# Designing a nanobody against a YlbF family regulator

The target is a YlbF family regulator from Bacillota, possibly a single domain of it.

Target sequence: MNAYDKGTELARALKESDEFKALGKARRELDTDAGARDMVKDFLRKQMEMQIEVMSGKADVKAKQDSLQKLGELLSLNARARDYISAYFRFQQVMQDIYKMIGDAVGEGMDPFAEK

Starting nanobody, numbered sequentially along the chain: DVQLVESGGGLVNPGGSLRLSCAASGRSLSKDDFGWFRQAPGKEREFVVAINNKGKTYDAVSLEGRFTISRDNAKNTVYLQINSLRPEDTAVYYCASLELFNLPDGLPIYFPEYWGQGTLVTVSS

A model of the two together, with the target as the first chain:
Amino acid sequence: MNAYDKGTELARALKESDEFKALGKARRELDTDAGARDMVKDFLRKQMEMQIEVMSGKADVKAKQDSLQKLGELLSLNARARDYISAYFRFQQVMQDIYKMIGDAVGEGMDPFAEK
Amino acid sequence: DVQLVESGGGLVNPGGSLRLSCAASGRSLSKDDFGWFRQAPGKEREFVVAINNKGKTYDAVSLEGRFTISRDNAKNTVYLQINSLRPEDTAVYYCASLELFNLPDGLPIYFPEYWGQGTLVTVSS
């Protein structure tokens, strides 16, 4: 048995997970509301931009975090957008947990994942 | 639904400490995330600290670690310990139930669901 066989089993388990099923359901609902989908895309784009700025050590992280949080609060007034963002980050947390498990297991020298 | 009641506010001297309590009812605390927020006179409400359902905590960077959240699921209560109080900490403090998520950079994103009515903390100048 090799790592690729276990990777296939993991992928199947992820696709069958409650978190992934909730994400799929939320995505189908989001696709019925172009306004909600645009809000989600804008939020996720800004979140990714902030992530890059934090990694680069930029000084004004708090102002960027506050701006992102305010955008998230406006987004959450739309039930479809809120449901999608909630499901998205829950599944992302599952993925981060798995990445951490793998990183811990393969030992020193691996630094792609900071503790969250 | 969840009902939240804060207590423990009052008048304190600069440099003092205060412990606020947030009693939760309506359902078990163990699966919910919680946070403390504050609103000073004439200012917008701001995030102070949060704790997720697994006990991980998140602080506002500007508060220099003077604020510590904890939870006691057996008592269905969330606490805020405030140390080294300053006049600028004067505010109404709110407990909230949240849906809390980690960003990859360790910063939280939260979606408040239920709010308490607040408890006033006044730090003499």
């Amino acid at each position: 048995m090799n790592a690729y066989d276990k990777g296939t089993e993991l992928a199947r388990a992820l696709k069958e997970s409650d978190e992934f099923k909730a994400l799929g359901k939320a995505r189908r609902e989001l696709d019925t509301d172009a306004g909600a989908r645009d809000m989600v895309k804008d939020f996720l784009r800004k979140q990714m931009e902030m992530q890059i700025e934090v990694m680069s050590g930029k000084a004004d992280v708090k102002a960027k975090q506050d701006s992102l949080q305010k955008l998230g609060e406006l987004l959450s007034l739309n039930a479809r957008a809120r449901d999608y963002i909630s499901a998205y980050f829950r599944f992302q947390q599952v993925m981060q947990d798995i990445y951490k498990m793998i990183g811990d297991a393969v030992g020193e020298g691996m630094d792609p994942f900071a503790e969250k | 639904d969840v009902q939240l009641v804060e207590s423990g506010g009052g008048l304190v001297n600069p440099g003092g400490s205060l412990r606020l309590s947030c009693a939760a009812s309506g359902r078990s605390l163990s699966k919910d995330d919680f946070g403390w927020f504050r609103q000073a006179p004439g200012k917008e409400r701001e995030f102070v600290v949060a704790i997720n359902n697994k006990g991980k905590t998140y602080d506002a960077v500007s508060l220099e670690g003077r604020f510590t959240i904890s939870r006691d699921n057996a008592k269905n209560t969330v606490y805020l310990q405030i140390n080294s109080l300053r006049p600028e900490d004067t505010a109404v403090y709110y407990c909230a139930s949240l849906e809390l998520f980690n960003l990859p950079d360790g910063l939280p994103i939260y979606f408040p669901e239920y709010w308490g009515q607040g408890t006033l903390v006044t730090v003499s100048s």

The structures and binding effects that follow may be plausible, but all are computed predictions rather than measurements.

## 1. Position 113

Q: True or false: mutating the binder from E to W at position 113 makes it bind less tightly than the baseline, which for now is the starting design.

A: False; predicted binding is roughly equal. In the binder's CDR3 loop, E113 only grazes the target's R82, while tryptophan rests against it. An aromatic ring can suit an arginine, but the new contact may merely offset the lost negative charge. The baseline keeps E113.

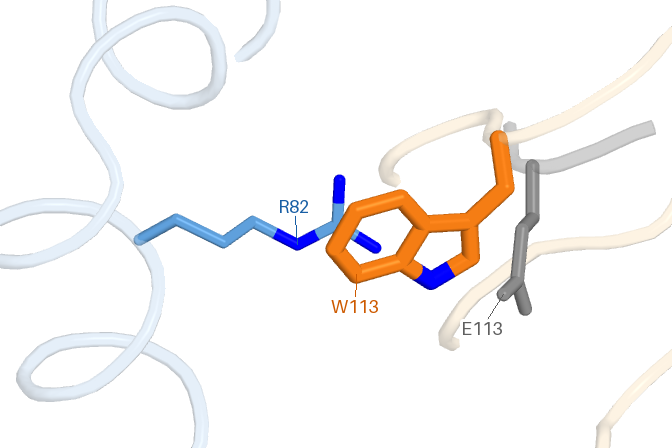
E to W at position 113 beside R82, with the old side chain in gray, the new one in orange and the target in blue. These views use one predicted model apiece and draw its polar contacts as dashes; the description keeps to bonds found in a majority of the models.

## 2. Position 105

Q: Consider D to G at position 105. Does it raise, lower or preserve binding?

A: It is predicted to preserve it. D105, in CDR3, brushes the target's M50, Q51 and V54, and glycine keeps only a faint contact with Q51. Elsewhere, the binder's E99 gains a salt bridge to the target's R82. The aspartate seems to contribute little, and the baseline is unchanged.

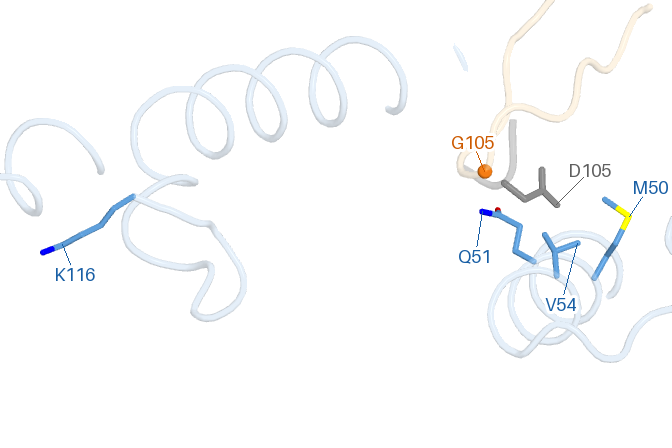
D to G at position 105, with target residues M50, Q51, V54 and K116.

## 3. Position 108

Q: Would P to F at position 108 compromise the binder's hold on the target?

A: Unlikely; the predicted hold becomes far tighter. Proline at this CDR3 position offers only a backbone hydrogen bond to the target's Q65. Phenylalanine keeps that bond and lays its ring against the glutamine, plausibly covering surface that proline leaves open.

Other contacts shift too. The binder's L103 trades target Q47 for L68, I109 reaches target F89, and E99 forms a salt bridge with R82, while F111 loses its backbone hydrogen bond to that arginine. This candidate becomes the baseline.

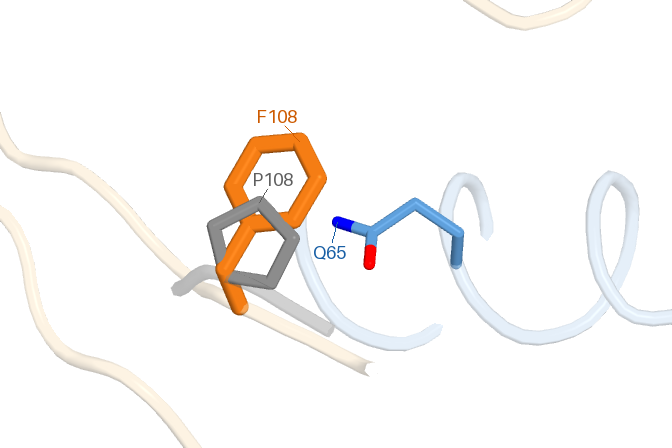
P to F at position 108, with target residue Q65.

## 4. Position 101

Q: True or false: the candidate with F to L at position 101 binds less tightly than the new baseline.

A: False; it is predicted to bind more tightly. F101, in CDR3, lies against the target's S86, F89 and R90. Leucine keeps S86 and R90 but exchanges F89 for I85. The binder's P104 now meets F89, while I109 loses F89 and F111 loses I85. A smaller side chain may let the loop settle more comfortably on this helical surface. The baseline now carries both F108 and L101.

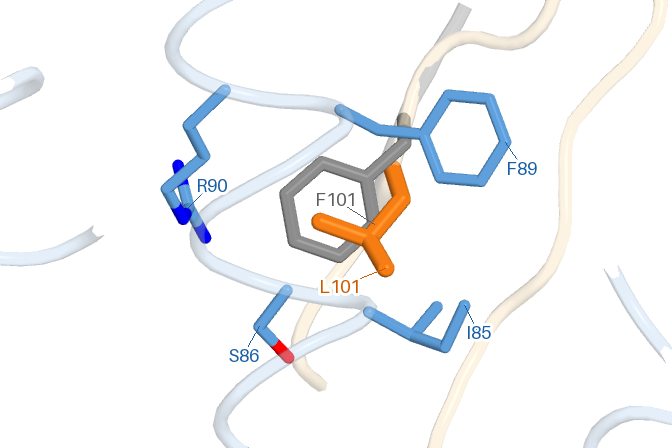
F to L at position 101, with target residues I85, S86, F89 and R90.

## 5. Position 99

Q: Take E to Q at position 99. Does binding rise, fall or hold steady?

A: It falls in the prediction. The binder's E99, in CDR3, forms salt bridges with the target's R82 and R90 and a hydrogen bond with S86. Glutamine still bonds to S86, including its backbone, and leans on R90, but it cannot form salt bridges. The binder's F111 regains I85 as P104 loses F89. Since the two side chains are so alike in shape, the missing charge is the likely cause. E99 stays.

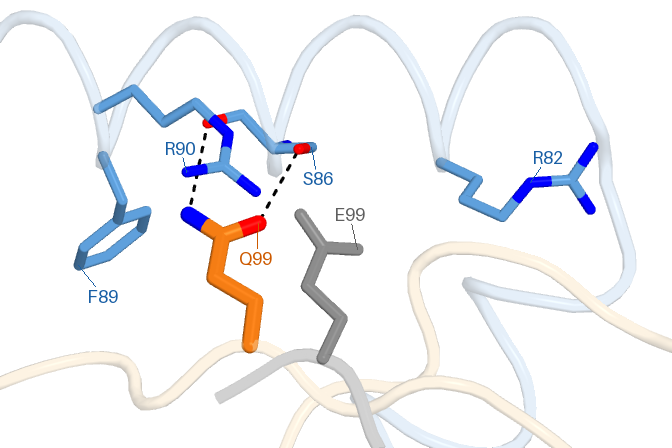
E to Q at position 99, with target residues R82, S86, F89 and R90.

## 6. Position 109

Q: Is I to A at position 109 likely to loosen the binder's grip?

A: Yes, the modelled grip is far weaker. I109, in CDR3, nestles against the target's hydrophobic F43 and L68, whereas alanine only skims F43 and Q69. The binder's N102 also loses its hydrogen bond to target Q93, although F111 regains I85. A methyl group is probably too small to fill the space that isoleucine occupies. The baseline retains I109.

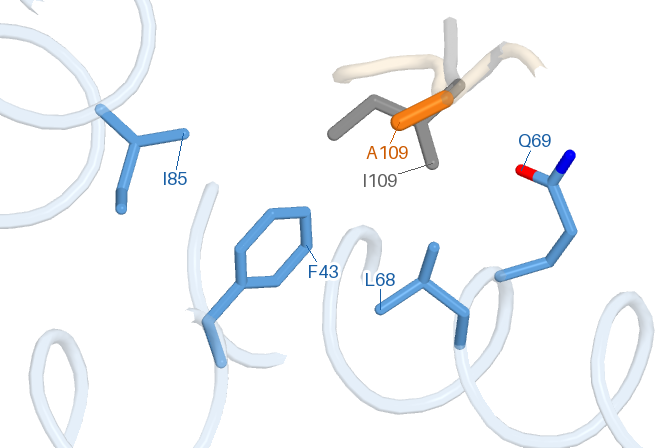
I to A at position 109, with target residues F43, L68, Q69 and I85.

## 7. Position 101

Q: True or false: L to H at position 101 leaves the binder less tightly bound than the baseline.

A: False; computed binding is about the same. Histidine gives up leucine's contact with the target's I85, keeps S86 and R90, and adds a hydrogen bond to S86. It also touches F89, which the binder's P104 releases. Polar bonding may compensate for lost hydrophobic contact. Both residues are smaller than phenylalanine, so size may matter more here than polarity. L101 remains.

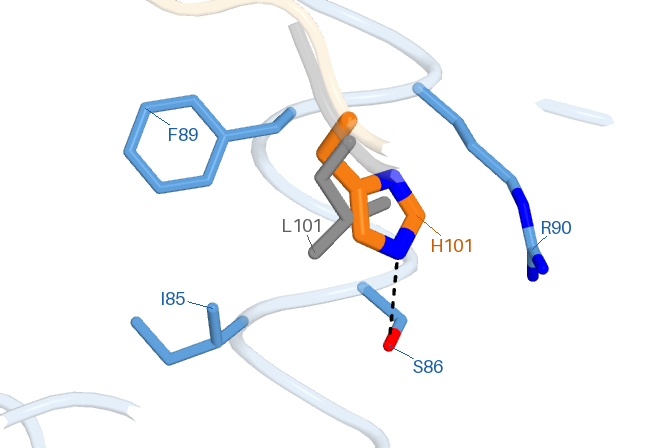
L to H at position 101, with target residues I85, S86, F89 and R90.

## 8. Position 31

Q: Consider K to D at position 31. Does it strengthen, weaken or preserve binding?

A: The prediction is that it preserves it. This mutation reverses a charge in CDR1, but neither residue makes lasting contact with the target, which probably explains the indifference. The binder's I109 slips away from target F43 at no evident cost. The baseline keeps K31.

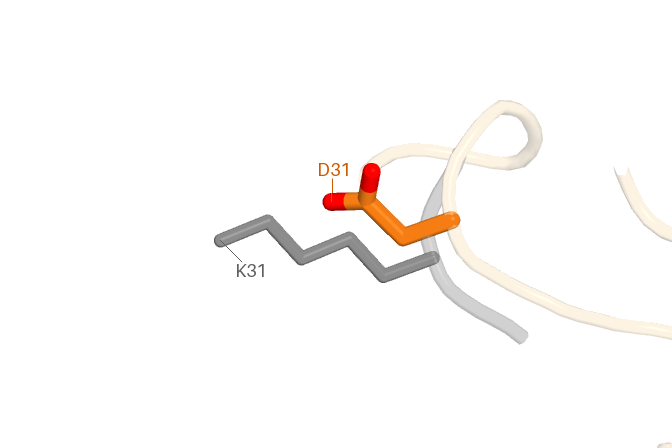
K to D at position 31, with no target residue close enough to be drawn.

## 9. Position 103

Q: Would L to I at position 103 compromise the hold on the target?

A: Unlikely; the predicted hold stays much the same. L103, in CDR3, sits against the target's L68 and F89, and isoleucine keeps both while adding Q47. The binder's D105 gains contact with target Q51 and M55, and I109 loses F43. This hydrophobic patch appears to accept either branching pattern. The baseline stands.

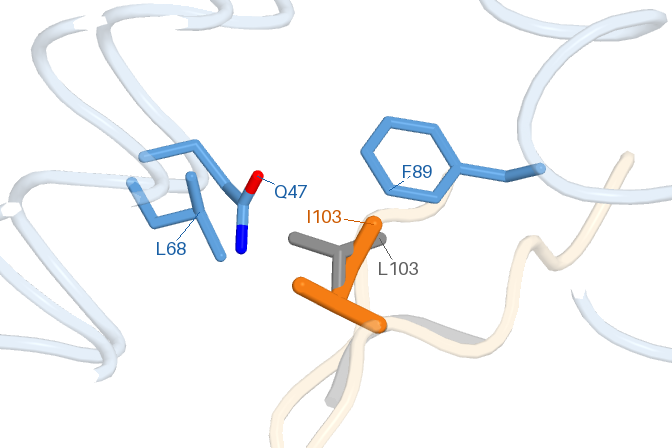
L to I at position 103, with target residues Q47, L68 and F89.

## 10. Position 108

Q: True or false: the candidate with F to L at position 108 binds less tightly than the baseline.

A: True, it is predicted to bind less tightly. Leucine keeps the backbone hydrogen bond to the target's Q65 but loses the side-chain contact, and the binder's N102 lets go of target Q93. Being hydrophobic is apparently not enough here; a broad, flat ring may cover the glutamine better. F108 is retained.

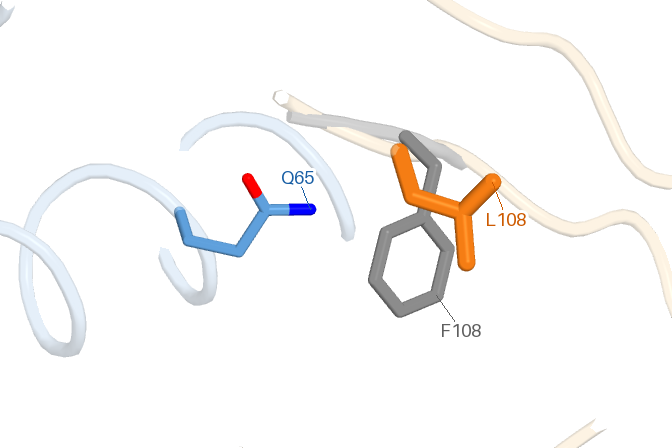
F to L at position 108, with target residue Q65.

## 11. Position 98

Q: What does L to I at position 98 do: raise, lower or preserve binding?

A: It preserves binding in the model. Although this position belongs to CDR3, neither side chain steadily engages the target, and no other contacts change. A conservative mutation without a partner across the interface has little to alter. The baseline keeps L98.

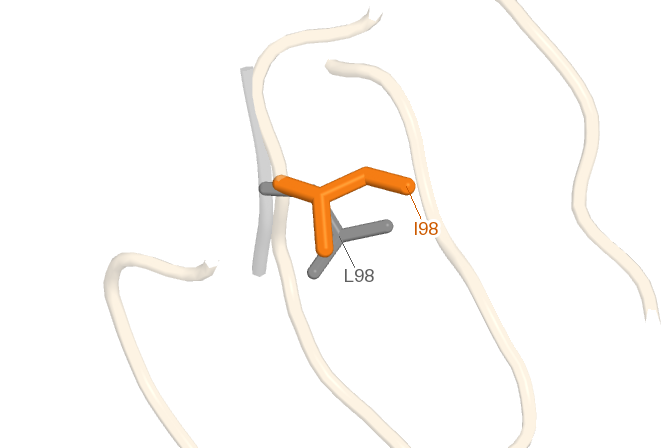
L to I at position 98, with no target residue near enough to be drawn.

## 12. Position 99

Q: Would E to N at position 99 weaken the binder's hold?

A: Yes, the predicted hold is weaker. Asparagine, shorter and neutral, replaces glutamate's salt bridges to the target's R82 and R90, and its bond to S86, with just a hydrogen bond to R90. The binder's D33 picks up a salt bridge to R90, apparently not enough to compensate, and F111 again gains I85 as P104 loses F89. Both amides fall short, which suggests that this spot calls for a negative charge. E99 stays.

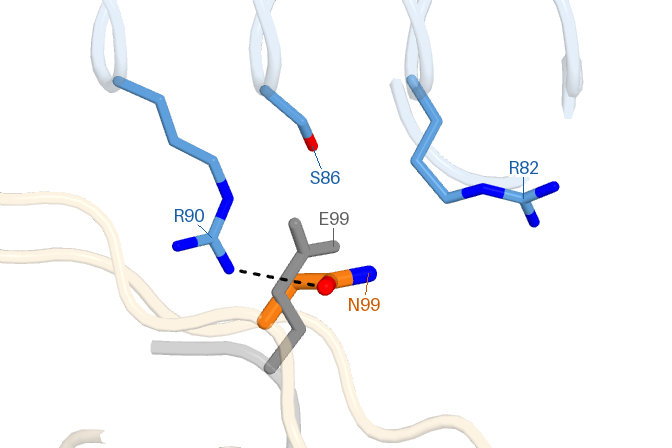
E to N at position 99, with target residues R82, S86 and R90.

## 13. Position 110

Q: True or false: Y to L at position 110 reduces binding relative to the baseline.

A: False; predicted binding is roughly level. Y110, in CDR3, rests on the target's Q69 and hydrogen-bonds to it through the backbone. Leucine keeps only the bond. Elsewhere, the binder's L100 gains a backbone hydrogen bond to target R90, L101 reaches F89 and I109 reaches G72, while N102 loses Q93 and F111 loses S76. These shifts may cancel out, leaving the ring dispensable. The baseline keeps Y110.

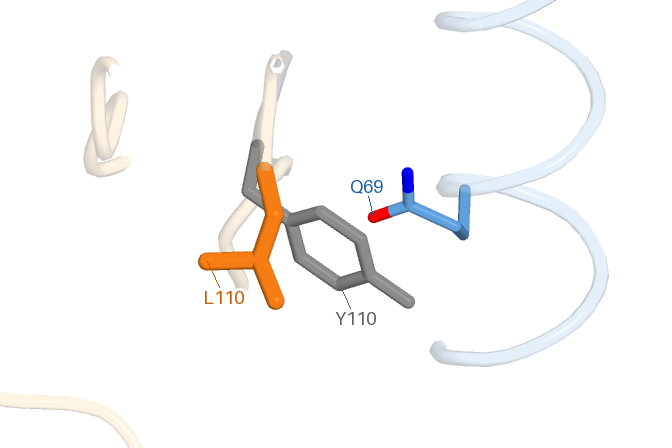
Y to L at position 110, with target residue Q69.

## 14. Position 108

Q: Consider F to S at position 108. Does binding go up, go down or stay put?

A: It goes down sharply in the prediction. Serine keeps the backbone hydrogen bond to the target's Q65 but lacks the ring's contact with it. Proline, leucine and serine all make that bond and all trail phenylalanine, so the advantage probably lies in the aromatic side chain. F108 remains in the baseline.

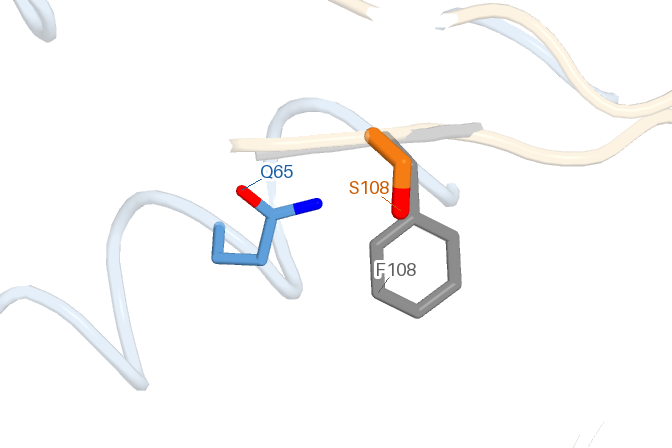
F to S at position 108, with target residue Q65.

## 15. Position 102

Q: Is N to Y at position 102 likely to compromise the hold on the target?

A: Yes, the computed hold loosens. N102, in CDR3, hydrogen-bonds to the target's Q93, whereas tyrosine only grazes Q93 and F89. The binder's P104 loses F89, and D105 gains M55. Candidate 13 lost the Q93 bond without an overall penalty, so a poor fit for the bulky ring may also contribute. The baseline keeps N102.

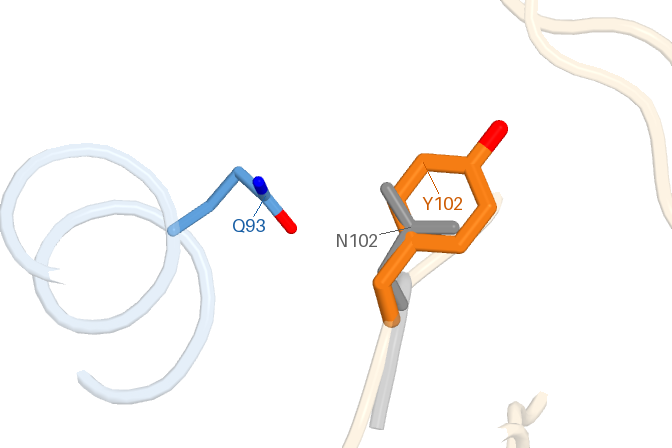
N to Y at position 102, with target residue Q93.

## What the target wants from a binder

The best design carries two mutations, P to F at position 108 and F to L at position 101. It is predicted to bind far better than the starting nanobody, with moderate confidence in the modelled interface.

Final sequence: DVQLVESGGGLVNPGGSLRLSCAASGRSLSKDDFGWFRQAPGKEREFVVAINNKGKTYDAVSLEGRFTISRDNAKNTVYLQINSLRPEDTAVYYCASLELLNLPDGLFIYFPEYWGQGTLVTVSS

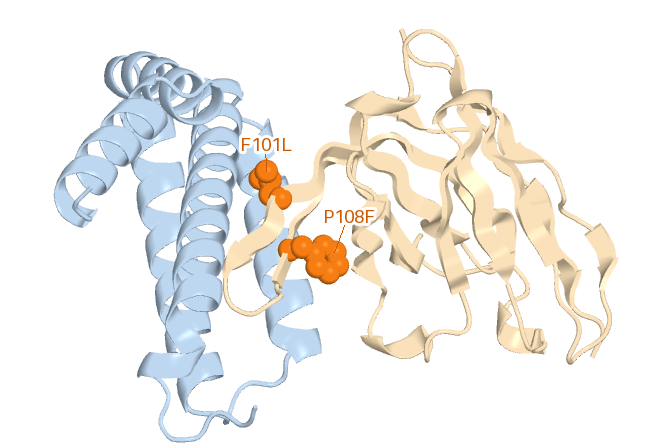
The whole final complex, with the target in pale blue, the binder in pale orange and the side chains that differ from the start as orange spheres.

The predictions favor an interface carried almost entirely by CDR3, lying across the target's helices. They favor an aromatic ring at binder position 108 against target Q65, a substantial hydrophobic side chain at 109 against F43 and L68, and a negative charge at 99 that reaches both R82 and R90. Position 101 does best with a medium-sized residue, leucine or histidine, beside S86 and R90. Position 102 prefers asparagine to tyrosine next to Q93, and 103 accepts leucine or isoleucine against L68 and F89.

The mutations tried at 31, 98, 105, 110 and 113 make little predicted difference. The ones to avoid, by these predictions, remove the ring at 108, shrink 109, neutralize 99 or put a bulky ring at 102.